# Designing an antibody against 6-carboxy-5,6,7,8-tetrahydropterin synthase

The surface this antibody Fv covers is a largely helical patch, bordered by loops, on 6-carboxy-5,6,7,8-tetrahydropterin synthase from Pseudomonadota. Lysines and acidic residues lie there alongside nonpolar side chains. All structures and binding effects described here are computed, and none is measured.

Target sequence: MLLYAETTIEVSHRVLSPVAEREQIHGHSYWIRIYVLTDADNPVPVEKLKKDLETVSKTIDHTHLNDKIPDGTMESIATWFAKQFESTEYQVKKVSISRKSMGIGVDYVLD

Starting binder: VH: EVQLVESGGGLVQPGGSLRLSCAASGFDTVLILFSWVRQAPGKGLEWVASIPFKSGLTDYADSVKGRFTISADTSKNTAYLQMNSLRAEDTAVYYCARFHILKPDKNLWGQGTLVTVSS VL: DIQMTQSPSSLSASVGDRVTITCRASQDLYYDLAWYQQKPGKAPKLLIYSASKLQSGVPSRFSGSGSGTDFTLTISSLQPEDFATYYCQQYDFPELTFGQGTKVEIK

Co-folded model of the target and the binder:
């Protein structure tokens, strides 16, 4: 079974405008959800997972995203979060990144 | 191998200032937390301050708030502790430590630098 | 603020003895607790992380148990090199808190 925790980040990033051919600074709110394996015999504490996700998120929250995730796409944000949890006690199965105000998102499913 | 080297300790009068440095020789810069931990002569370990290396979101023990400032220079792989308005009770060996926020087995400690606050 | 209460503050033991040190937290840590060994003039050395997991290179005579608020470090058969001070530490980053330490002395 999967346990998840969710948080939000407020970030900005630079993109080249295809129309204007120059850098633009865009701000976005992203919803971040991480899914981990859990079971009844050895349950993952949900409050600890939430806290760890928030701690990781604080390293990029209110920042220029390109400094940490150069291309700034939802796909790159998802892989970045998954990478931060590699070789931890969590078995991450999915990371979801969304811009819920626009109804769009990415699900990164791990084996 | 990654090693932590502290410097900047010494003798200072009460009310004086010192700046400690903690240099690392290569390390993973993602989710790394630098901390200063001190130990007064014959006493236990006391956390002083922490800085997440990439985010700059700092935290301090109550005993040093307003007097000490932790900072980092990512281009030099170095953390700093600026200590102002020093008091006799700040006399201690100051250790630099590096922690990984999500991997608790991945930490490193320096050998310590002595700070003595005395007339 | 999380307070860590460690006991005993000191103990005397002989080589071969079983030694038990306890640590109590003022709030639920789940398993976010580490045990350190410190010898005079040296930096602390990590022994146990996540309450019960043995750090690489640490002898198997060291073990940790507990979760939540009550934790125990056990040395199953004390060796001459184990005479040192032991600290528990909670790691609710960025804040850290150490127990006050337990000095293990030769009897």
């Amino acid at each position: 079974m999967l346990l998840y925790a969710e948080t939000t980040i407020e970030v900005s990033h630079r993109v080249l405008s295809p129309v204007a051919e120059r850098e633009q600074i865009h701000g976005h709110s992203y919803w971040i959800r991480i899914y981990v394996l859990t079971d009844a015999d050895n349950p993952v504490p949900v409050e600890k997972l939430k806290k760890d996700l928030e701690t990781v998120s604080k390293t990029i929250d209110h920042t220029h995203l390109n400094d940490k995730i150069p291309d700034g796409t939802m796909e790159s944000i998802a892989t970045w979060f998954a990478k931060q949890f590699e070789s931890t006690e969590y078995q991450v199965k999915k990371v979801s990144i969304s811009r819920k105000s626009m109804g769009i998102g990415v699900d990164y499913v791990l084996d | 191998e990654v090693q932590l080297v502290e410097s900047g300790g010494g003798l200072v009068q009460p009310g004086g200032s010192l700046r400690l440095s903690c240099a690392a020789s290569g390390f993973d810069t993602v989710l790394i937390l630098f901390s200063w931990v001190r130990q007064a002569p014959g006493k236990g370990l006391e956390w002083v301050a922490s800085i997440p290396f990439k985010s700059g979101l700092t935290d301090y023990a109550d005993s040093v708030k307003g007097r000490f400032t932790i900072s980092a220079d990512t281009s030099k792989n170095t953390a700093y502790l600026q200590m102002n308005s020093l008091r006799a009770e700040d006399t201690a060996v100051y250790y630099c430590a590096r922690f990984h926020i999500l991997k608790p087995d991945k930490n490193l400690w320096g050998q310590g630098t002595l700070v003595t606050v005395s007339s | 603020d999380i307070q860590m209460t460690q006991s005993p503050s000191s103990l005397s033991a002989s080589v071969g003895d079983r030694v038990t040190i306890t640590c109590r937290a003022s709030q639920d840590l789940y398993y976010d607790l580490a045990w350190y060994q410190q010898k005079p003039g040296k930096a602390p050395k990590l022994l146990i992380y996540s309450a019960s997991k043995l750090q690489s290179g640490v002898p198997s005579r060291f073990s940790g148990s507990g979760s939540g608020t009550d934790f125990t470090l056990t040395i199953s058969s004390l060796q001459p090199e184990d005479f040192a001070t032991y600290y528990c530490q909670q790691y609710d980053f960025p804040e850290l808190t150490f127990g006050q330490g337990t000095k293990v002395e030769i009897k």

Numbering runs sequentially along each chain rather than following an antibody scheme. Binder residues are marked heavy-chain or light-chain, and all others belong to the target. Each design is built on and compared with the baseline, the best binder so far.

## Design 1

Q: Light-chain Y30 packs against P45 and hydrogen-bonds to E47, while light-chain S50 hydrogen-bonds to E89. What do Y30H and S50D do?

A: Predicted affinity is essentially unchanged, so the baseline stays. The histidine keeps the E47 bond but leaves P45. The aspartate trades E89 for a salt bridge to K48, and light-chain D32 adds one to K51. Gains and losses may cancel.

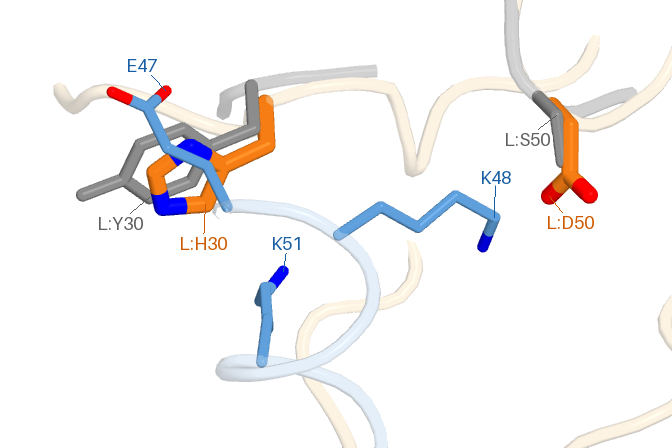
Light-chain Y30H and S50D near E47, K48 and K51, with the old binder overlaid on the new pose (old side chains gray, new orange, target blue). The close-ups each come from a single predicted structure, whose polar contacts are dashed; the text counts only contacts that most of the models share.

## Design 2

Q: Heavy-chain L57 grazes K58, and heavy-chain L102 in CDR-H3 packs against D52, V56, F85 and T88. How do L57R and L102G fare?

A: The predicted loss is large, and no reliable pose emerges. Glycine probably leaves a nonpolar patch uncovered, while arginine may repel K58.

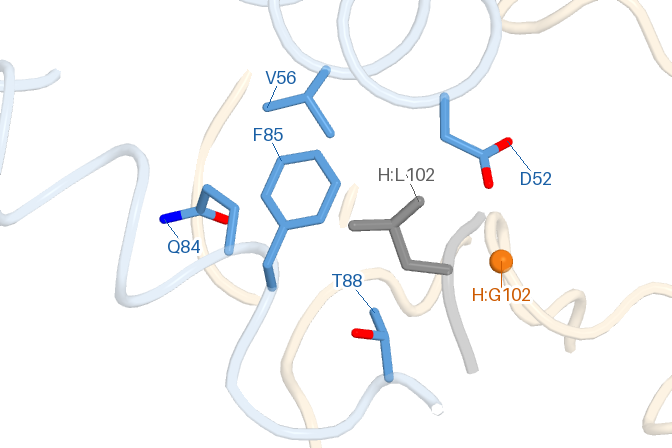
Heavy-chain L102G with D52, V56, F85 and T88.

## Design 3

Q: Heavy-chain L102 rests on V56 and F85, and light-chain D32 forms a salt bridge with K48. What follows from L102F and D32P?

A: Predicted affinity decreases sharply, and the binder's placement becomes uncertain. Phenylalanine may be too bulky, while proline removes a charge and could distort CDR-L1.

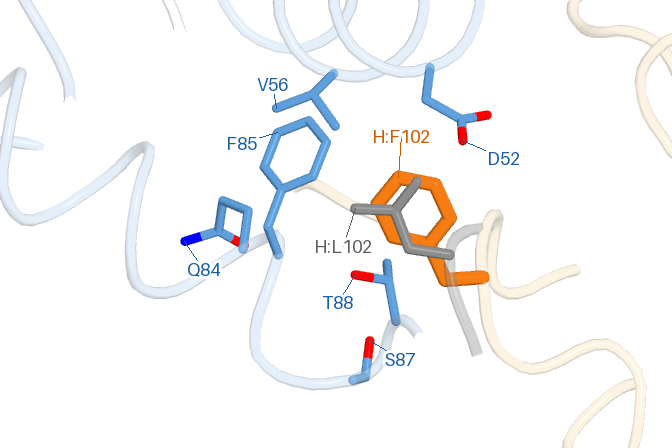
Heavy-chain L102F with D52, V56, F85 and T88.

## Design 4

Q: Heavy-chain S55 makes no lasting contact, and light-chain D92 forms a salt bridge with K51. What happens with S55T and D92Y?

A: Predicted affinity increases, and both substitutions enter the baseline. The threonine packs against K58 and T59. The tyrosine lies against K48 and K51 and hydrogen-bonds to K51 through its backbone, although light-chain Y30 loses its E47 bond. Lysine's long hydrocarbon stem can suit an aromatic ring, but either substitution could supply the gain.

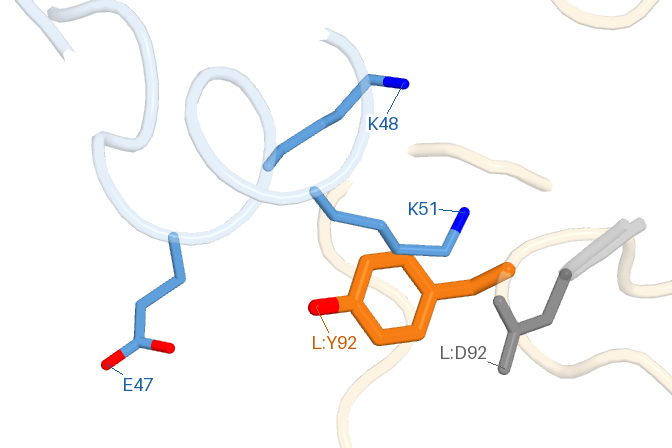
Light-chain D92Y with E47, K48 and K51.

## Design 5

Q: Heavy-chain K103 hydrogen-bonds to the E86 backbone and touches T88, while light-chain Y30 packs against P45 and E47. Where do K103L and Y30K leave the design?

A: It scores far below the baseline, with no trustworthy pose. Leucine's side chain cannot hydrogen-bond, and the new lysine replaces a ring with a positive charge near K48. Either may matter.

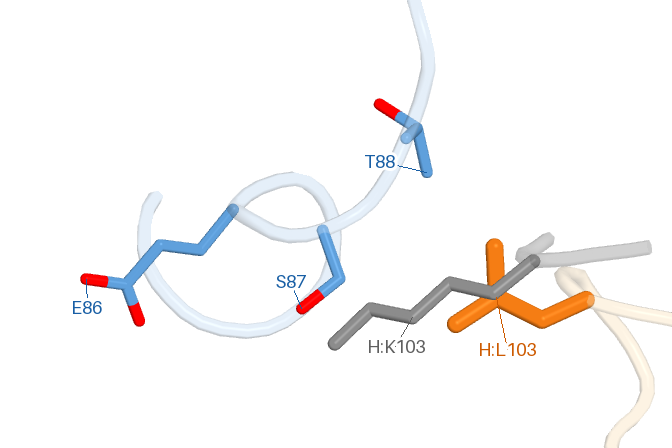
Heavy-chain K103L with E86, S87 and T88.

## Design 6

Q: Heavy-chain L102 covers V56 and F85, and light-chain S50 hydrogen-bonds to E89. What is the effect of L102H and S50R?

A: The predicted effect is strongly negative, and the complex cannot be placed reliably. A polar ring may suit leucine's site poorly, and arginine may crowd the space near K48.

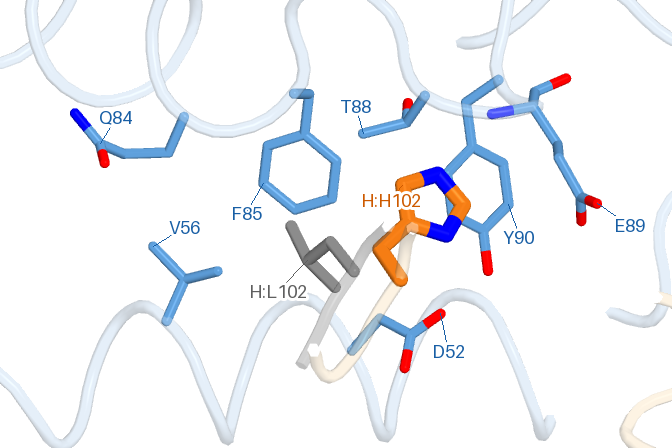
Heavy-chain L102H overlaid on the baseline pose, near D52, V56, F85 and T88.

## Design 7

Q: Light-chain Y49, in the framework, brushes E89, while light-chain Y92 lies against K48 and K51. How do Y49W and Y92R compare?

A: They bring a large predicted loss. Tryptophan reaches S87, but arginine leaves both lysines for P45, and light-chain Y31 loses its packing on P45 and K48. Disrupted aromatic packing is a plausible cause.

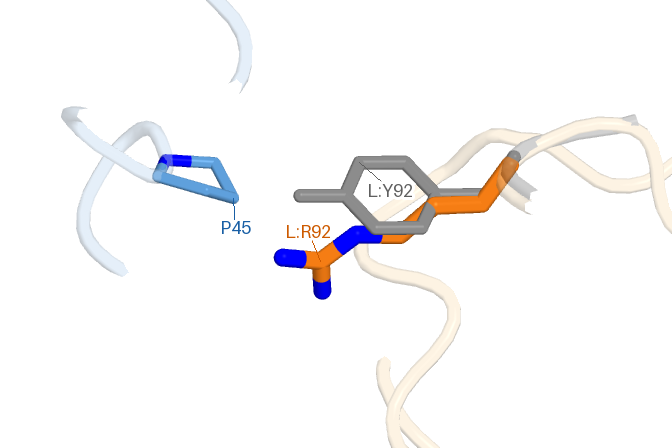
Light-chain Y92R near P45, with the old binder overlaid on the new pose.

## Design 8

Q: Heavy-chain K103 hydrogen-bonds to the E86 backbone, and light-chain S50 to E89. What do K103R and S50N change?

A: Predicted affinity decreases steeply. Arginine bonds to the S87 backbone instead, and asparagine finds no steady partner. Heavy-chain L31 gains Q84, but light-chain Y31 and D32 stop packing against K48, and light-chain Y92 loses its K51 hydrogen bond. Keeping the positive charge is apparently not enough in this pairing.

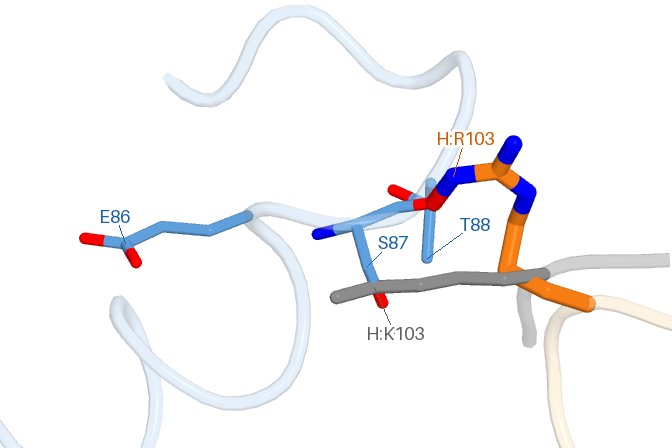
Heavy-chain K103R with E86, S87 and T88.

## Design 9

Q: Neither heavy-chain P52 nor light-chain F93 contacts the target consistently. What comes of P52L and F93Y?

A: The result is a predicted gain, and both substitutions join the baseline. Leucine only skims T59 and tyrosine makes no steady contact, so the contacts do not explain it.

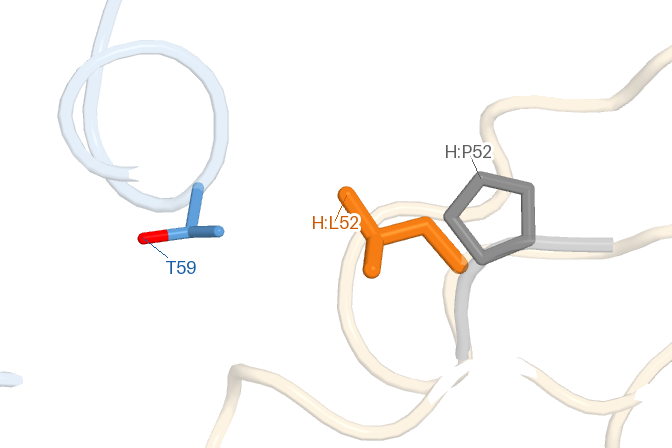
Heavy-chain P52L with T59.

## Design 10

Q: Heavy-chain V30 packs against T59, K68 and W80, while heavy-chain K106 has no regular target partner. How do V30F and K106M perform?

A: The design scores below the baseline. Phenylalanine keeps K68 and W80 and exchanges T59 for Q84, while methionine makes no steady contact. The ring may fit less well than compact valine.

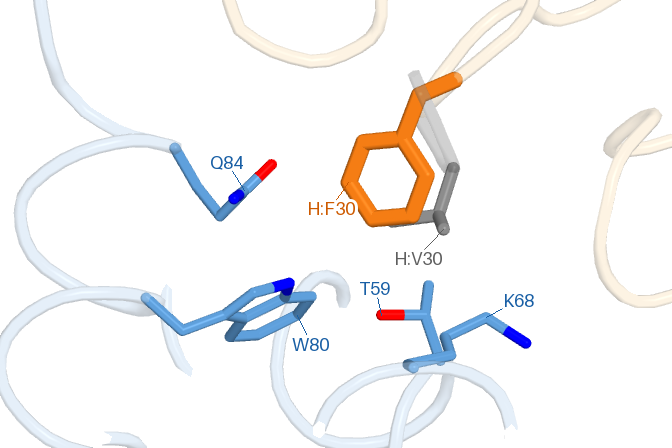
Heavy-chain V30F with T59, K68, W80 and Q84.

## Design 11

Q: Heavy-chain V30 touches T59, K68 and W80. Light-chain Y31 packs against P45, K48 and E89 and hydrogen-bonds to E89. What results from V30F and Y31N?

A: The predicted effect is negative. Phenylalanine again leaves T59, asparagine offers only a hydrogen bond to K48, and light-chain Y92 loses its bond to K51. A small polar group probably cannot replace tyrosine's broad coverage.

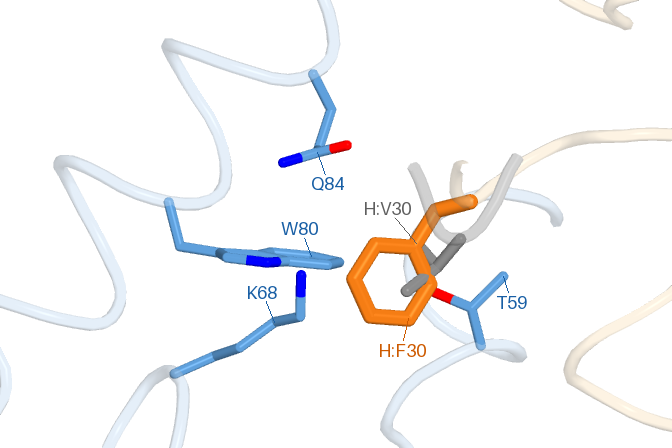
Heavy-chain V30F with T59, K68, W80 and Q84.

## Design 12

Q: Heavy-chain V30 sits against T59, K68 and W80, and light-chain Y92 against K48 and K51. What if V30F is paired with Y92D?

A: Predicted affinity decreases greatly. Phenylalanine keeps valine's partners, and aspartate restores the K51 salt bridge. However, heavy-chain L57 leaves K58, light-chain Y30 leaves E47 and light-chain Y31 leaves P45. The steeper drop than in designs 10 and 11 suggests that losing the tyrosine matters.

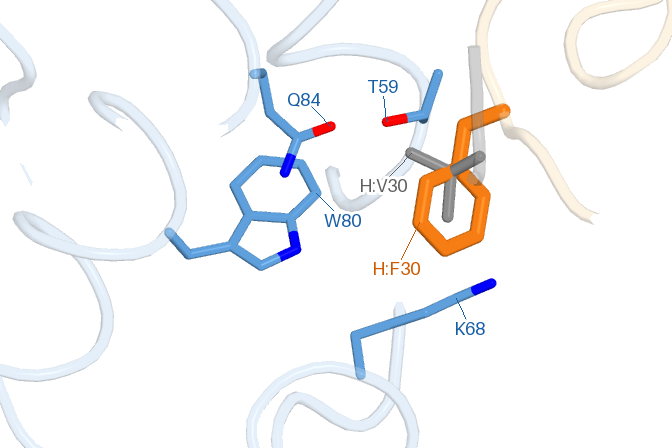
Heavy-chain V30F with T59, K68, W80 and Q84.

## Design 13

Q: Light-chain Y30 packs against P45 and E47, and light-chain D32 forms salt bridges with K48 and K51. What do Y30R and D32E bring?

A: A large predicted loss follows, without a dependable pose. Arginine replaces a ring with a positive charge near the lysines, and glutamate may be too long for aspartate's position.

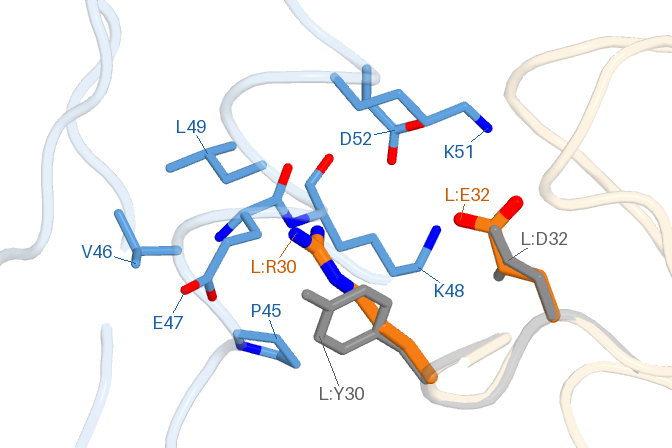
Light-chain Y30R and D32E overlaid on the baseline pose, near P45, E47, K48 and K51.

## Design 14

Q: Heavy-chain I101 touches target T55, and heavy-chain L102 packs against D52, V56, F85 and T88. How do I101L and L102A turn out?

A: They score well below the baseline, leaving the pose unresolved. Alanine probably underfills leucine's site, though the altered branching next door could also contribute.

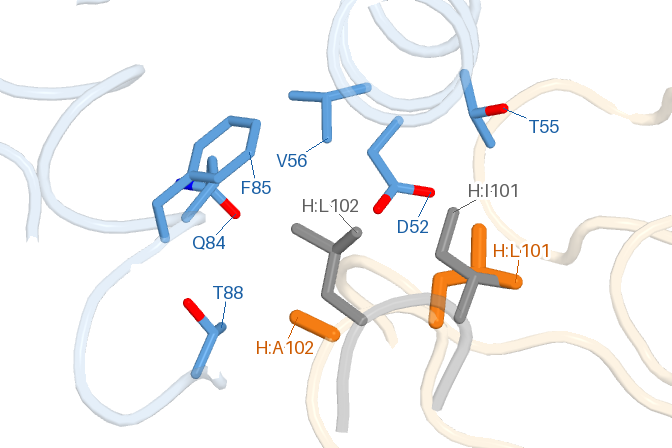
Heavy-chain I101L and L102A overlaid on the baseline pose, near target D52, T55, V56, F85 and T88.

## Design 15

Q: Heavy-chain L57 packs against K58, and light-chain D32 pairs with K48 and K51. What happens with L57Q and D32S?

A: Predicted affinity decreases. Glutamine has no steady contact, serine merely grazes K48, and light-chain Y31 loses its E89 hydrogen bond. The missing salt bridges and packing probably contribute.

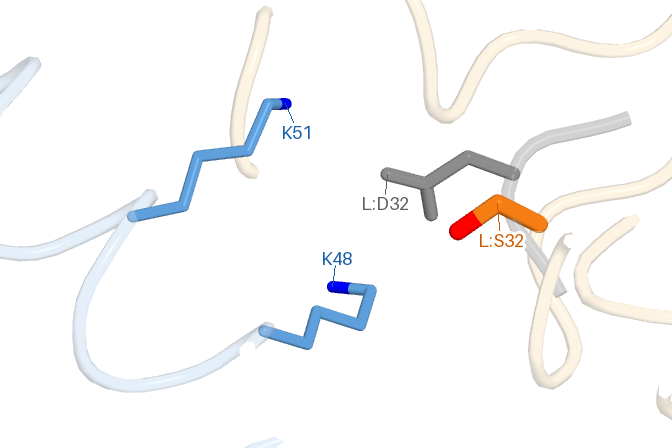
Light-chain D32S with K48 and K51.

## Design 16

Q: Heavy-chain L57 rests on K58, and light-chain Y92 on K48 and K51. Where do L57I and Y92D land?

A: The design scores far below the baseline. Isoleucine hardly reaches K58. Aspartate forms a salt bridge with K51 and light-chain Y93 gains a backbone hydrogen bond to it, but light-chain Y30 leaves E47 and light-chain Y31 loses its E89 bond. The new polar contacts seem a poor exchange for packing.

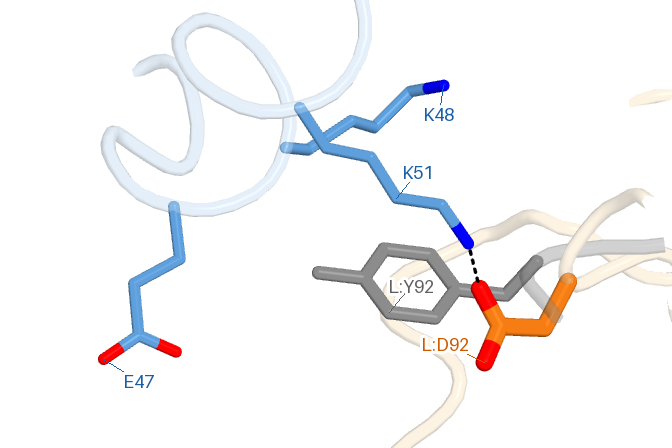
Light-chain Y92D with E47, K48 and K51.

## Design 17

Q: Heavy-chain I101 packs against target T55, while light-chain Y31 spans P45, K48 and E89. What is the effect of I101H and Y31S?

A: The predicted effect is sharply negative. Histidine keeps its packing and adds hydrogen bonds to target D52 and T55, but serine makes no lasting contact and light-chain Y30 leaves E47. Losing tyrosine's coverage may outweigh the new bonds.

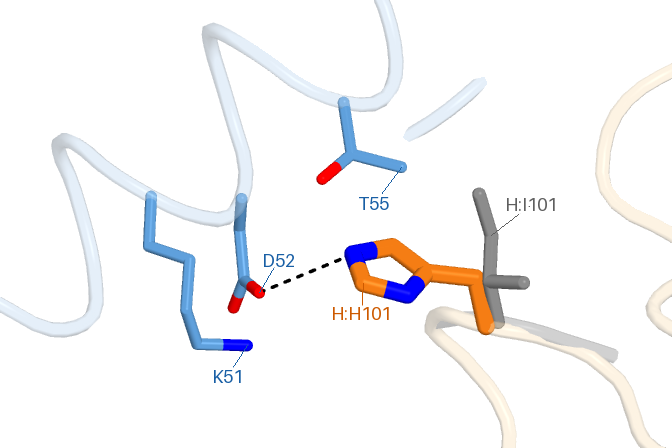
Heavy-chain I101H with target K51, D52 and T55.

## Design 18

Q: Light-chain Y31 covers P45, K48 and E89, and light-chain Y92 covers K48 and K51. How do Y31N and Y92D fare?

A: The predicted loss is large. Asparagine hydrogen-bonds to K48 and aspartate pairs with K51, but the rings' packing is gone. Heavy-chain contacts also rearrange around K58, T59 and K68, and heavy-chain L31 leaves V56. Polar partners alone appear insufficient for these lysines.

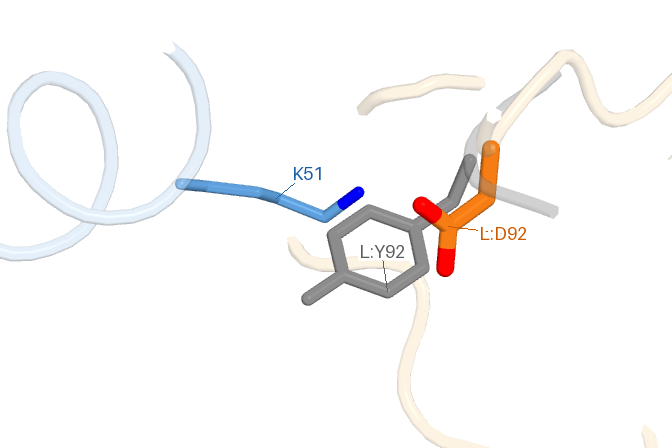
Light-chain Y92D near K51, with the old binder overlaid on the new pose.

## The resulting binder

Design 9 is the best overall, carrying heavy-chain P52L and S55T and light-chain D92Y and F93Y. It scores far above the starting binder, and its predicted interface is moderately confident.

Final binder: VH: EVQLVESGGGLVQPGGSLRLSCAASGFDTVLILFSWVRQAPGKGLEWVASILFKTGLTDYADSVKGRFTISADTSKNTAYLQMNSLRAEDTAVYYCARFHILKPDKNLWGQGTLVTVSS VL: DIQMTQSPSSLSASVGDRVTITCRASQDLYYDLAWYQQKPGKAPKLLIYSASKLQSGVPSRFSGSGSGTDFTLTISSLQPEDFATYYCQQYYYPELTFGQGTKVEIK

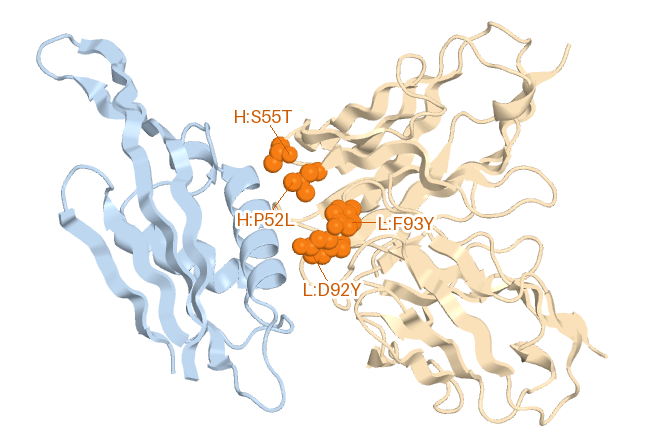
The final complex, with the target pale blue, the binder pale orange and side chains that differ from the start as orange spheres.

## What this target wants

Every design changes two residues, so preferences at single positions are inferences.

Around K48 and K51, the predictions favor aromatic packing together with a short acidic side chain. Light-chain Y31 and Y92 supply the rings and light-chain D32 the salt bridges, while light-chain Y30 covers P45 and E47. Histidine at light-chain 30 is tolerated in the one pairing tried.

At V56 and F85, they favor the medium-sized aliphatic side chain of heavy-chain L102. Every design with a smaller, larger or polar replacement loses a reliable pose. Beside it, heavy-chain I101 packs against target T55, and heavy-chain K103 bonds to the E86 backbone.

Elsewhere, modest nonpolar contacts are favored: heavy-chain V30 against T59, K68 and W80, heavy-chain L31 against V56 and Q84, heavy-chain T55 against T59, and heavy-chain L57 against K58.

The predictions argue against positive side chains at light-chain 30 and 92, a bulky ring at heavy-chain 30, and replacing light-chain D32 or heavy-chain K103 even with a residue of like charge. They also disfavor giving up light-chain Y31 or Y92 for a small polar residue, even when it makes a hydrogen bond or salt bridge.